# Fitting an antibody to a Duganella DUF3717 protein

The site on this DUF3717 domain-containing protein, from an unclassified Duganella, posed a problem of mixed chemistry. Its helices and loops placed leucines, isoleucines and tyrosines beside glutamates and arginines, so a binder had to cover greasy surface without stranding charged groups away from water.

Target sequence: MSERIEVLQLEAWINRLRAAQPPEAAELSEPLQVLAELYGRMIYAGQSAVELADLGEAQRALLRRLAADAPAMGPT

Starting antibody Fv: VH: EVQLVESGGGLVQPGGSLRLSCATSGYYSSYASFHWVRQAPGKGLEWVASILIDNDDTNYNQRFKGRFTISLDKSKRTAYLQMNSLRAEDTAVYYCASIFPLLPNYWGQGTLVTVSS VL: DIQMTQSPSSLSASVGDRVTITCRASQSVKKFTNNWLHWYQQKPGKAPKVLISYATNLQSGVPSRFSGSGSGTDFTLTISSLQPEDFATYYCQHDYQPPLTFGQGTKVEIK

Predicted complex (target, then binder):
Amino acid sequence: MSERIEVLQLEAWINRLRAAQPPEAAELSEPLQVLAELYGRMIYAGQSAVELADLGEAQRALLRRLAADAPAMGPT
Amino acid sequence: EVQLVESGGGLVQPGGSLRLSCATSGYYSSYASFHWVRQAPGKGLEWVASILIDNDDTNYNQRFKGRFTISLDKSKRTAYLQMNSLRAEDTAVYYCASIFPLLPNYWGQGTLVTVSS
Amino acid sequence: DIQMTQSPSSLSASVGDRVTITCRASQSVKKFTNNWLHWYQQKPGKAPKVLISYATNLQSGVPSRFSGSGSGTDFTLTISSLQPEDFATYYCQHDYQPPLTFGQGTKVEIK
């Protein structure tokens, strides 16, 4: 299991979740909001990766679920 | 849903000042930014300024030469645009927008500023 | 600064027509896999409404006749079958980096 998440991996998850959102949905799904918040932090801080140890438990749990469910995404 | 309500517009003489407010409700994130965008009558949209909620980092359209200042009161969830040394060409509807990377942008309905003798 | 150039500046069309509007950025607005380019609809006296975010993502409540395409510097908004409520001005805009800039707008009028 990776101890770091790269910004490209985070974008891949965000793009997949955005594509799955119903067009008529009034609100973004909770997973999408959590990932986008992390992405915003990384972009404005100039970070290209984040350590799992630096995240809150909800963020870590989501990232672990996404990693476990994803098809091969290349090296992590 | 994020909602934004602008206020503080009105009639002001050239050389005067106004402070616009943008009160927000709904989702609120440190990694969102507030933006002021204006539209003069019959003209297109012109970006004015932004402030990042996390650290108050600001950016300005250089056309305004330091006459406009964006600020944020985090406790009130309200962004401000202080406009000084106003000119007739500053007459416009001023919109507030919230931008969050990779999430939808949200806009207020605008507040009219008229600069006229 | 990144300049956004829309074409055409105006057009006249009939209900049912297919309409395309193009937007060109003076440099790429793509970060990693996402294009930081958005399309707005604005009707007179109203605030701009987001139609398409990140080049291709249809916003909540926007009819499927609207679509966006393109990458890097060249982008297109398409309305597949124009409806009476679609007569408006359309803007592209980037938020890739400050300063944010808008295209000059494309006014779509009834023929």
């Amino acid at each position: 299991m990776s101890e770091r998440i790269e910004v490209l991996q985070l974008e891949a998850w965000i793009n997949r979740l955005r594509a799955a959102q119903p067009p008529e949905a009034a609100e973004l799904s909770e997973p999408l909001q959590v990932l986008a918040e992390l992405y915003g932090r990384m972009i404005y801080a100039g970070q290209s990766a984040v350590e799992l140890a630096d995240l809150g438990e909800a963020q870590r749990a989501l990232l672990r679920r996404l990693a476990a469910d994803a098809p091969a995404m290349g090296p992590t | 849903e994020v909602q934004l309500v602008e206020s503080g517009g009105g009639l002001v003489q050239p050389g005067g000042s106004l402070r616009l407010s943008c009160a927000t409700s709904g989702y609120y994130s440190s990694y969102a930014s507030f933006h002021w965008v204006r539209q003069a009558p019959g003209k297109g949209l012109e970006w004015v300024a932004s402030i990042l909620i996390d650290n108050d980092d600001t950016n300005y359209n250089q056309r305004f030469k330091g006459r406009f200042t964006i600020s944020l009161d985090k406790s009130k969830r309200t962004a401000y645009l202080q406009m000084n040394s106003l000119r007739a060409e500053d007459t416009a509807v001023y919109y507030c927008a919230s931008i969050f990377p990779l999430l939808p942008n949200y806009w207020g309905q605008g507040t009219l500023v008229t600069v006229s003798s | 600064d990144i300049q956004m150039t829309q074409s055409p500046s105006s057009l006249s069309a009939s209900v049912g027509d297919r309409v395309t509007i193009t937007c060109r950025a003076s440099q790429s607005v793509k970060k990693f896999t996402n294009n930081w380019l958005h399309w707005y609809q604005q009707k007179p006296g109203k605030a701009p409404k987001v139609l398409i975010s990140y080049a291709t993502n249809l916003q909540s409540g926007v009819p499927s006749r609207f679509s966006g395409s393109g990458s890097g510097t060249d982008f297109t908004l398409t309305i597949s079958s124009l409806q009476p409520e679609d007569f408006a001005t359309y803007y592209c805009q980037h938020d890739y980096q400050p300063p944010l800039t808008f295209g000059q707008g494309t006014k779509v009028e009834i023929k």

All structures and binding effects here were inferred by computation, not observed in experiments. Antibody residues are marked HC (heavy chain) or LC (light chain), unmarked residues belong to the target, and numbering is sequential along each chain. Each mutant was compared with its parent, the best design up to that point.

## 1. HC Tyr27 and LC Ser60

With serine in place of HC Tyr27 and asparagine in place of LC Ser60, predicted affinity went down. HC Tyr27 had hydrogen-bonded to Glu37, while LC Ser60 had only grazed Pro23 and Ala25. Serine may have been too short to reach the target, but the mutant could not be placed reliably. The parent stayed.

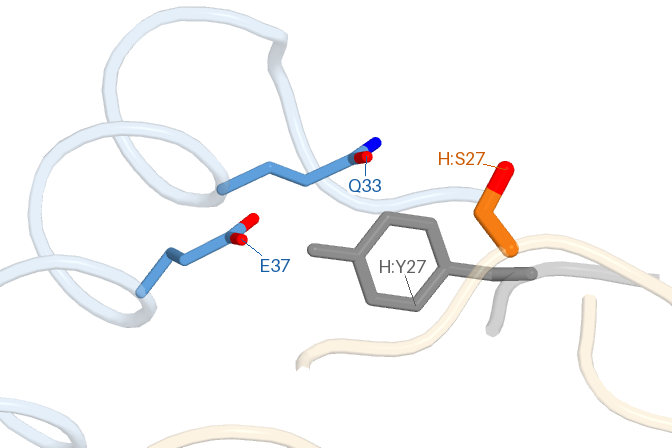
Serine (orange) in place of HC Tyr27 (gray), overlaid on the parent's pose, with target Gln33 and Glu37 in blue. Here and below, any dashes link polar atoms that lie close in one sampled model; some don't hold up in repeat predictions, and the text doesn't count them.

## 2. HC Leu52 and LC Gln59

Given isoleucine in place of HC Leu52 and lysine in place of LC Gln59, the complex was predicted to form about as readily. Isoleucine packed against Tyr44 as its isomer had, and LC position 59 made no lasting contact either way. Neither change was kept.

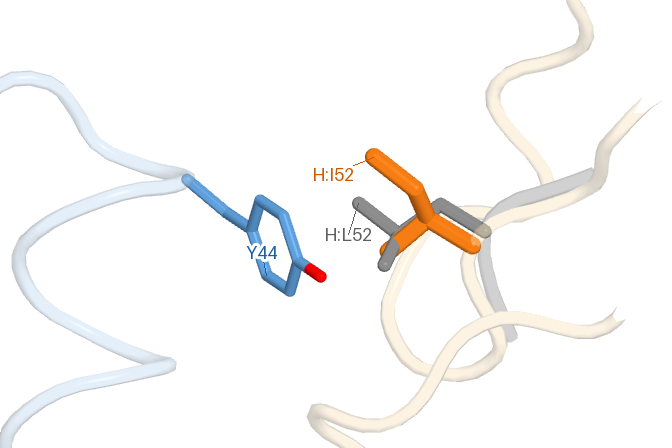
Isoleucine in place of HC Leu52, with target Tyr44.

## 3. HC Asp54 and LC Lys31

As a result of lysine in place of HC Asp54 and arginine in place of LC Lys31, computed affinity increased. LC Lys31 had brushed Glu11 and Ile43, and arginine added a light touch on Tyr39. HC position 54 had no persistent contact before or after, so the contacts left the gain largely unexplained. This mutant became the parent.

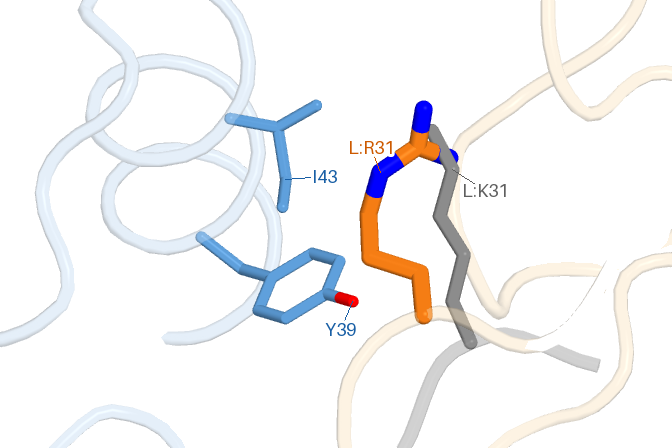
Arginine in place of LC Lys31, with target Tyr39 and Ile43.

## 4. LC Asn34 and Trp36

Swapping in threonine in place of LC Asn34 and phenylalanine in place of LC Trp36 left predicted binding much like the parent's. Threonine preserved the hydrogen bond to Glu11, while the smaller ring only skimmed Tyr39, where tryptophan had packed. LC Phe32 traded Glu11 for Ser48. The parent was retained.

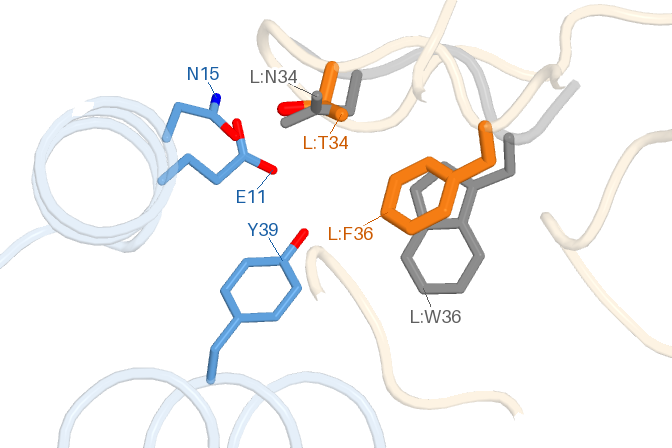
Threonine in place of LC Asn34 and phenylalanine in place of LC Trp36, with target Glu11, Asn15 and Tyr39.

## 5. HC Tyr27, Tyr31 and Leu102

With phenylalanine in place of HC Tyr27, arginine in place of HC Tyr31 and isoleucine in place of HC Leu102, modelled affinity went down sharply. HC Tyr31 had lain across Glu37, Gly40, Arg41 and Tyr44. Arginine formed a salt bridge with Glu37, but lost Tyr44 and brought positive charge near Arg41, plausibly a poor exchange. HC Phe27 added Leu28 to an existing Gln33 contact, HC Ile102 kept leucine's partners, and LC Phe32 lost Glu11. All three changes were dropped.

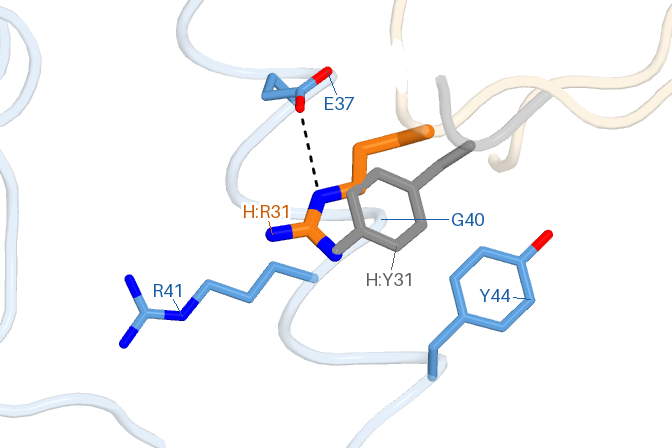
Arginine in place of HC Tyr31, with target Glu37, Gly40, Arg41 and Tyr44.

## 6. HC Ser30 and LC Phe32

When the binder took lysine in place of both HC Ser30 and LC Phe32, the complex was expected to form far less readily. The serine had hydrogen-bonded to Glu37, and the phenylalanine had covered Val7, Leu8 and Glu11. A charge may have suited that partly greasy patch poorly, though no dependable pose emerged. The parent stood.

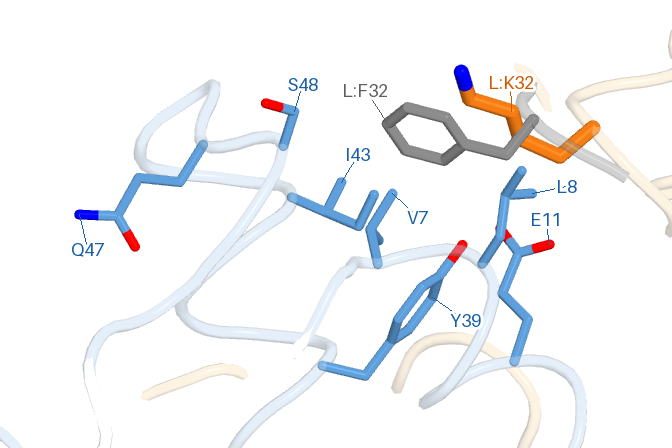
Lysine in place of LC Phe32, with target residues including Val7, Leu8 and Glu11.

## 7. HC Leu103 and LC Phe32

As a result of tyrosine in place of HC Leu103 and methionine in place of LC Phe32, predicted affinity decreased steeply. Tyrosine kept Leu28 but lost Leu32 and Ala36, while methionine kept Val7 but lost Leu8 and Glu11. Thinner packing at either patch could have been responsible. Neither change survived.

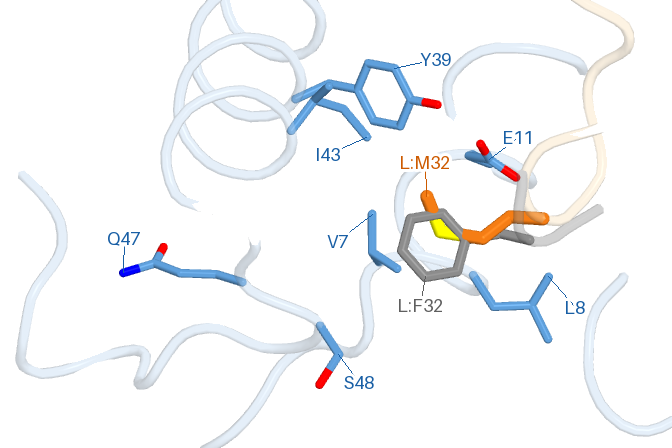
Methionine in place of LC Phe32, with target residues including Val7, Leu8 and Glu11.

## 8. HC Tyr31, HC Leu102 and LC Thr33

Putting serine in place of HC Tyr31, methionine in place of HC Leu102 and histidine in place of LC Thr33 gave a weaker predicted binder. Serine hydrogen-bonded to the Glu37 backbone but gave up Gly40, Arg41 and Tyr44. Methionine lost packing against Glu11, and histidine held that glutamate through its backbone alone, without threonine's side-chain bond. New contacts, LC His33 with Leu8 and LC Trp36 with Ile43, apparently did not compensate. The parent stayed.

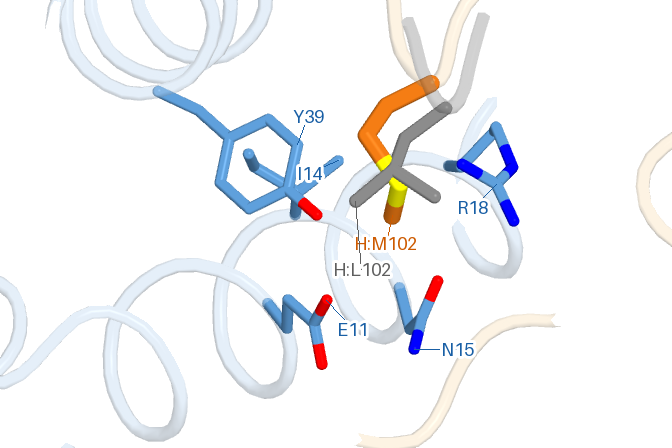
Methionine in place of HC Leu102, with target Glu11, Ile14, Asn15, Arg18 and Tyr39.

## 9. HC Tyr31, HC Pro101 and LC Arg31

With arginine in place of both HC Tyr31 and HC Pro101, and lysine in place of LC Arg31, computed affinity fell a long way. The proline had rested on Tyr39, near the stretch covered by HC Tyr31, and the LC arginine had made only glancing contacts. Two long cations near Arg41 may have been unfavorable, but the mutant's pose was uncertain. It was discarded.

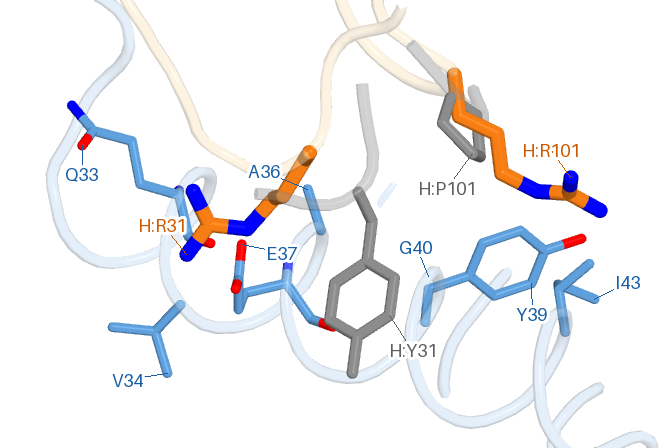
Arginine in place of HC Tyr31 and HC Pro101, overlaid on the parent's pose, with target residues including Glu37, Tyr39 and Gly40.

## 10. HC Ala32, LC Thr33 and LC Asn34

Given glutamine in place of HC Ala32, glycine in place of LC Thr33 and threonine in place of LC Asn34, the complex was predicted to form far more readily. Glycine gave up a side-chain hydrogen bond to Glu11 but kept the backbone one, and LC Thr34 bonded to Glu11 as asparagine had. HC position 32 still made no lasting contact.

Elsewhere, HC Glu1 gained a backbone hydrogen bond with Ala25, HC Phe100 reached Leu28 and HC Leu103 reached Arg18, while LC Phe32 lost Glu11. This suggested that the interface had resettled, though no single change could be credited. All three were carried forward.

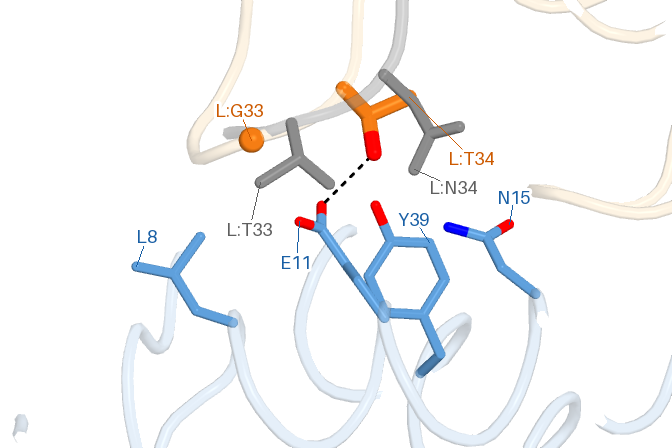
Glycine in place of LC Thr33 and threonine in place of LC Asn34, with target Leu8, Glu11, Asn15 and Tyr39.

## 11. HC Leu52 and Phe100

As a result of isoleucine in place of HC Leu52 and tyrosine in place of HC Phe100, modelled affinity decreased. Isoleucine, tolerated in mutant 2, still met Tyr44. Tyrosine hydrogen-bonded to the backbones of Ala36 and Gly40, and HC Pro104 gained Arg18, but HC positions 100 and 27 both lost Leu28. The new bonds perhaps failed to repay that lost packing and the cost of stripping water from a hydroxyl. The parent was retained.

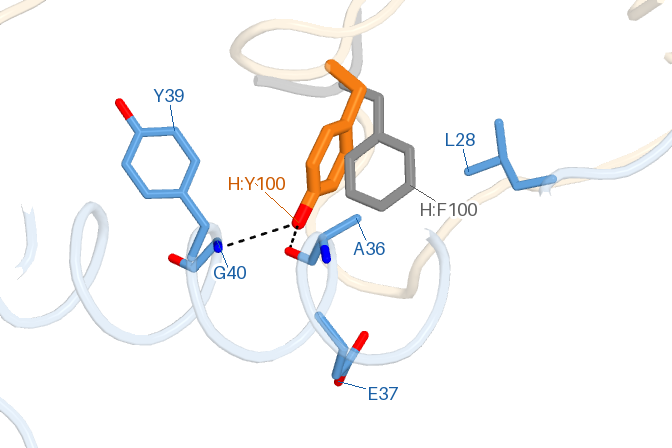
Tyrosine in place of HC Phe100, with target residues including Leu28, Ala36 and Gly40.

## 12. HC Tyr31, HC Asn55 and LC Gly33

Swapping in histidine in place of HC Tyr31, valine in place of HC Asn55 and phenylalanine in place of LC Gly33 produced a much weaker predicted binder. Histidine offered a smaller ring, valine could not reproduce asparagine's hydrogen bond to Tyr44, and phenylalanine added bulk where glycine had bonded to Glu11. Without a trustworthy pose, these remained possible causes only. None of the changes was kept.

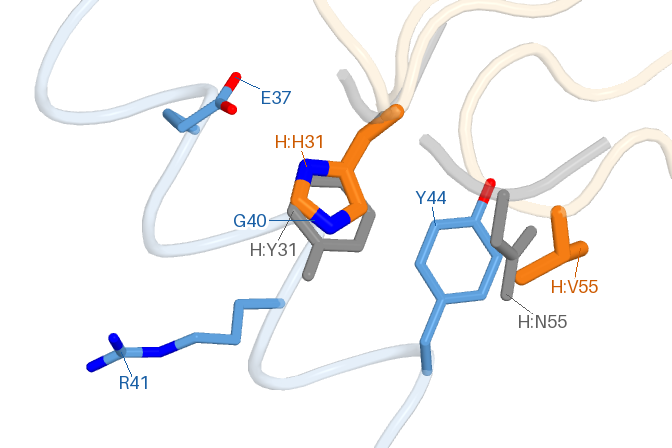
Histidine in place of HC Tyr31 and valine in place of HC Asn55, with target Glu37, Gly40, Arg41 and Tyr44.

## 13. HC Tyr31 and Leu52

With arginine in place of HC Tyr31 and glutamate in place of HC Leu52, expected affinity went down sharply. Both original residues had packed against Tyr44, whose ring probably suited charged neighbors less well, although the mutant's placement was unresolved. The parent stood.

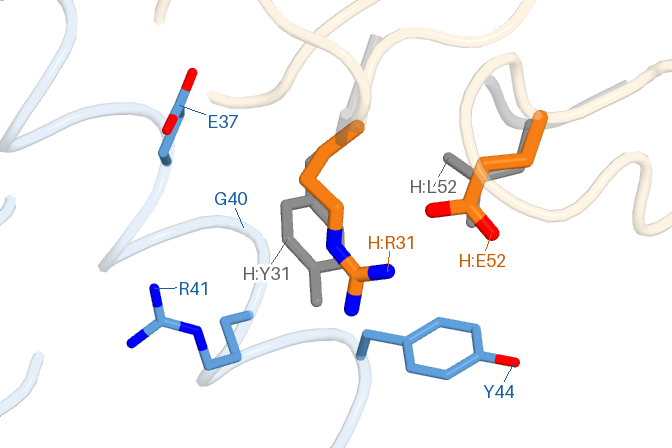
Arginine in place of HC Tyr31 and glutamate in place of HC Leu52, with target Glu37, Gly40, Arg41 and Tyr44.

## 14. HC Leu103 and LC Trp36

When the binder took methionine in place of HC Leu103 and phenylalanine in place of LC Trp36, the complex was predicted to form more readily. Methionine kept Arg18, Leu28 and Leu32 but released Ala36, and phenylalanine met Ile43 as tryptophan had. HC Pro101 gained Ile43 as LC Phe32 lost it, and LC Ser60 settled against Pro23. A flexible chain and a smaller ring may together have eased the fit. This mutant became the parent.

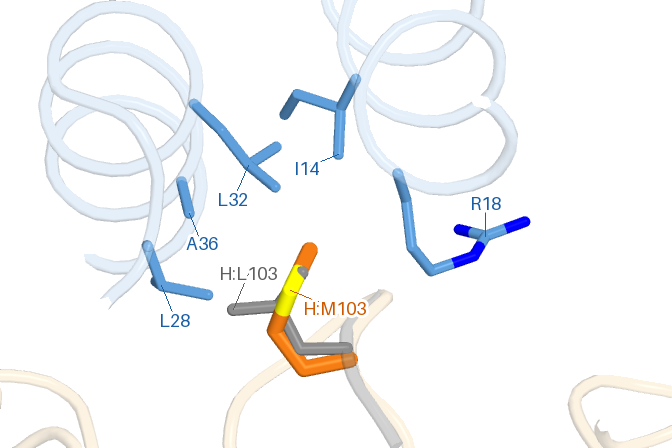
Methionine in place of HC Leu103, with target Ile14, Arg18, Leu28, Leu32 and Ala36.

## 15. LC Thr34 and Phe36

As a result of asparagine in place of LC Thr34 and tyrosine in place of LC Phe36, computed affinity decreased. Asparagine kept the Glu11 bond, while tyrosine exchanged packing against Ile43 for a hydrogen bond to Tyr39, possibly an unfavorable trade. LC Phe32 regained Glu11, but HC Asp57 lost its hydrogen bond to Tyr44. Both changes were dropped.

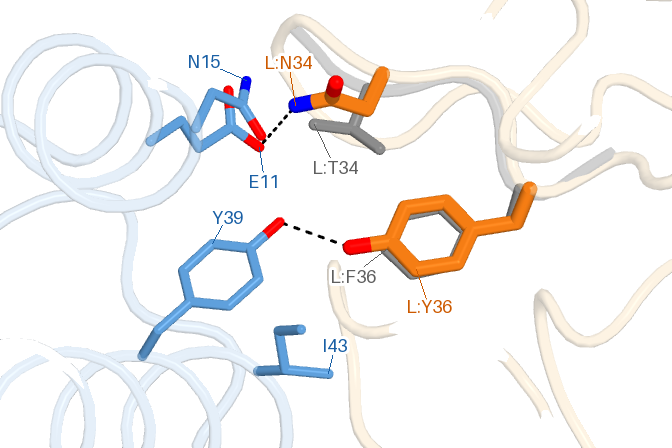
Asparagine in place of LC Thr34 and tyrosine in place of LC Phe36, with target Glu11, Asn15, Tyr39 and Ile43.

## What the predictions favored

Mutant 14, which included the changes from mutants 3 and 10, was the best overall. It had a confidently modelled interface and was predicted to bind far better than the start.

Final design: VH: EVQLVESGGGLVQPGGSLRLSCATSGYYSSYQSFHWVRQAPGKGLEWVASILIKNDDTNYNQRFKGRFTISLDKSKRTAYLQMNSLRAEDTAVYYCASIFPLMPNYWGQGTLVTVSS VL: DIQMTQSPSSLSASVGDRVTITCRASQSVKRFGTNFLHWYQQKPGKAPKVLISYATNLQSGVPSRFSGSGSGTDFTLTISSLQPEDFATYYCQHDYQPPLTFGQGTKVEIK

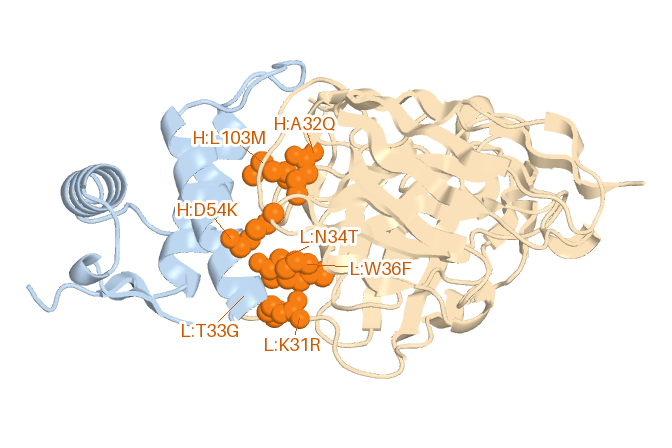
The final complex, with the target pale blue, the binder pale orange and side chains differing from the start as orange spheres.

The predictions favored a nonpolar third HC binding loop: HC Phe100 against Leu28 and Ala36, HC Pro101 against Tyr39 and Ile43, HC Leu102 against Ile14 and Tyr39, and flexible HC Met103 against Arg18, Leu28 and Leu32. Around it, they favored aromatic rings at HC positions 27 and 31 and LC positions 32 and 36. Tyr44 was best served by an aliphatic side chain at HC position 52 and hydrogen bonds from HC Asn55 and HC Asp57, and Glu11 by small donors, the LC Gly33 backbone and LC Thr34.

The changes to avoid were replacing HC Tyr31 or LC Phe32, putting charge at packing positions, adding bulk at LC position 33, and trading nonpolar contact for a tyrosine's hydrogen bonds. Each of these was tried only alongside other changes, so each warning remained an inference.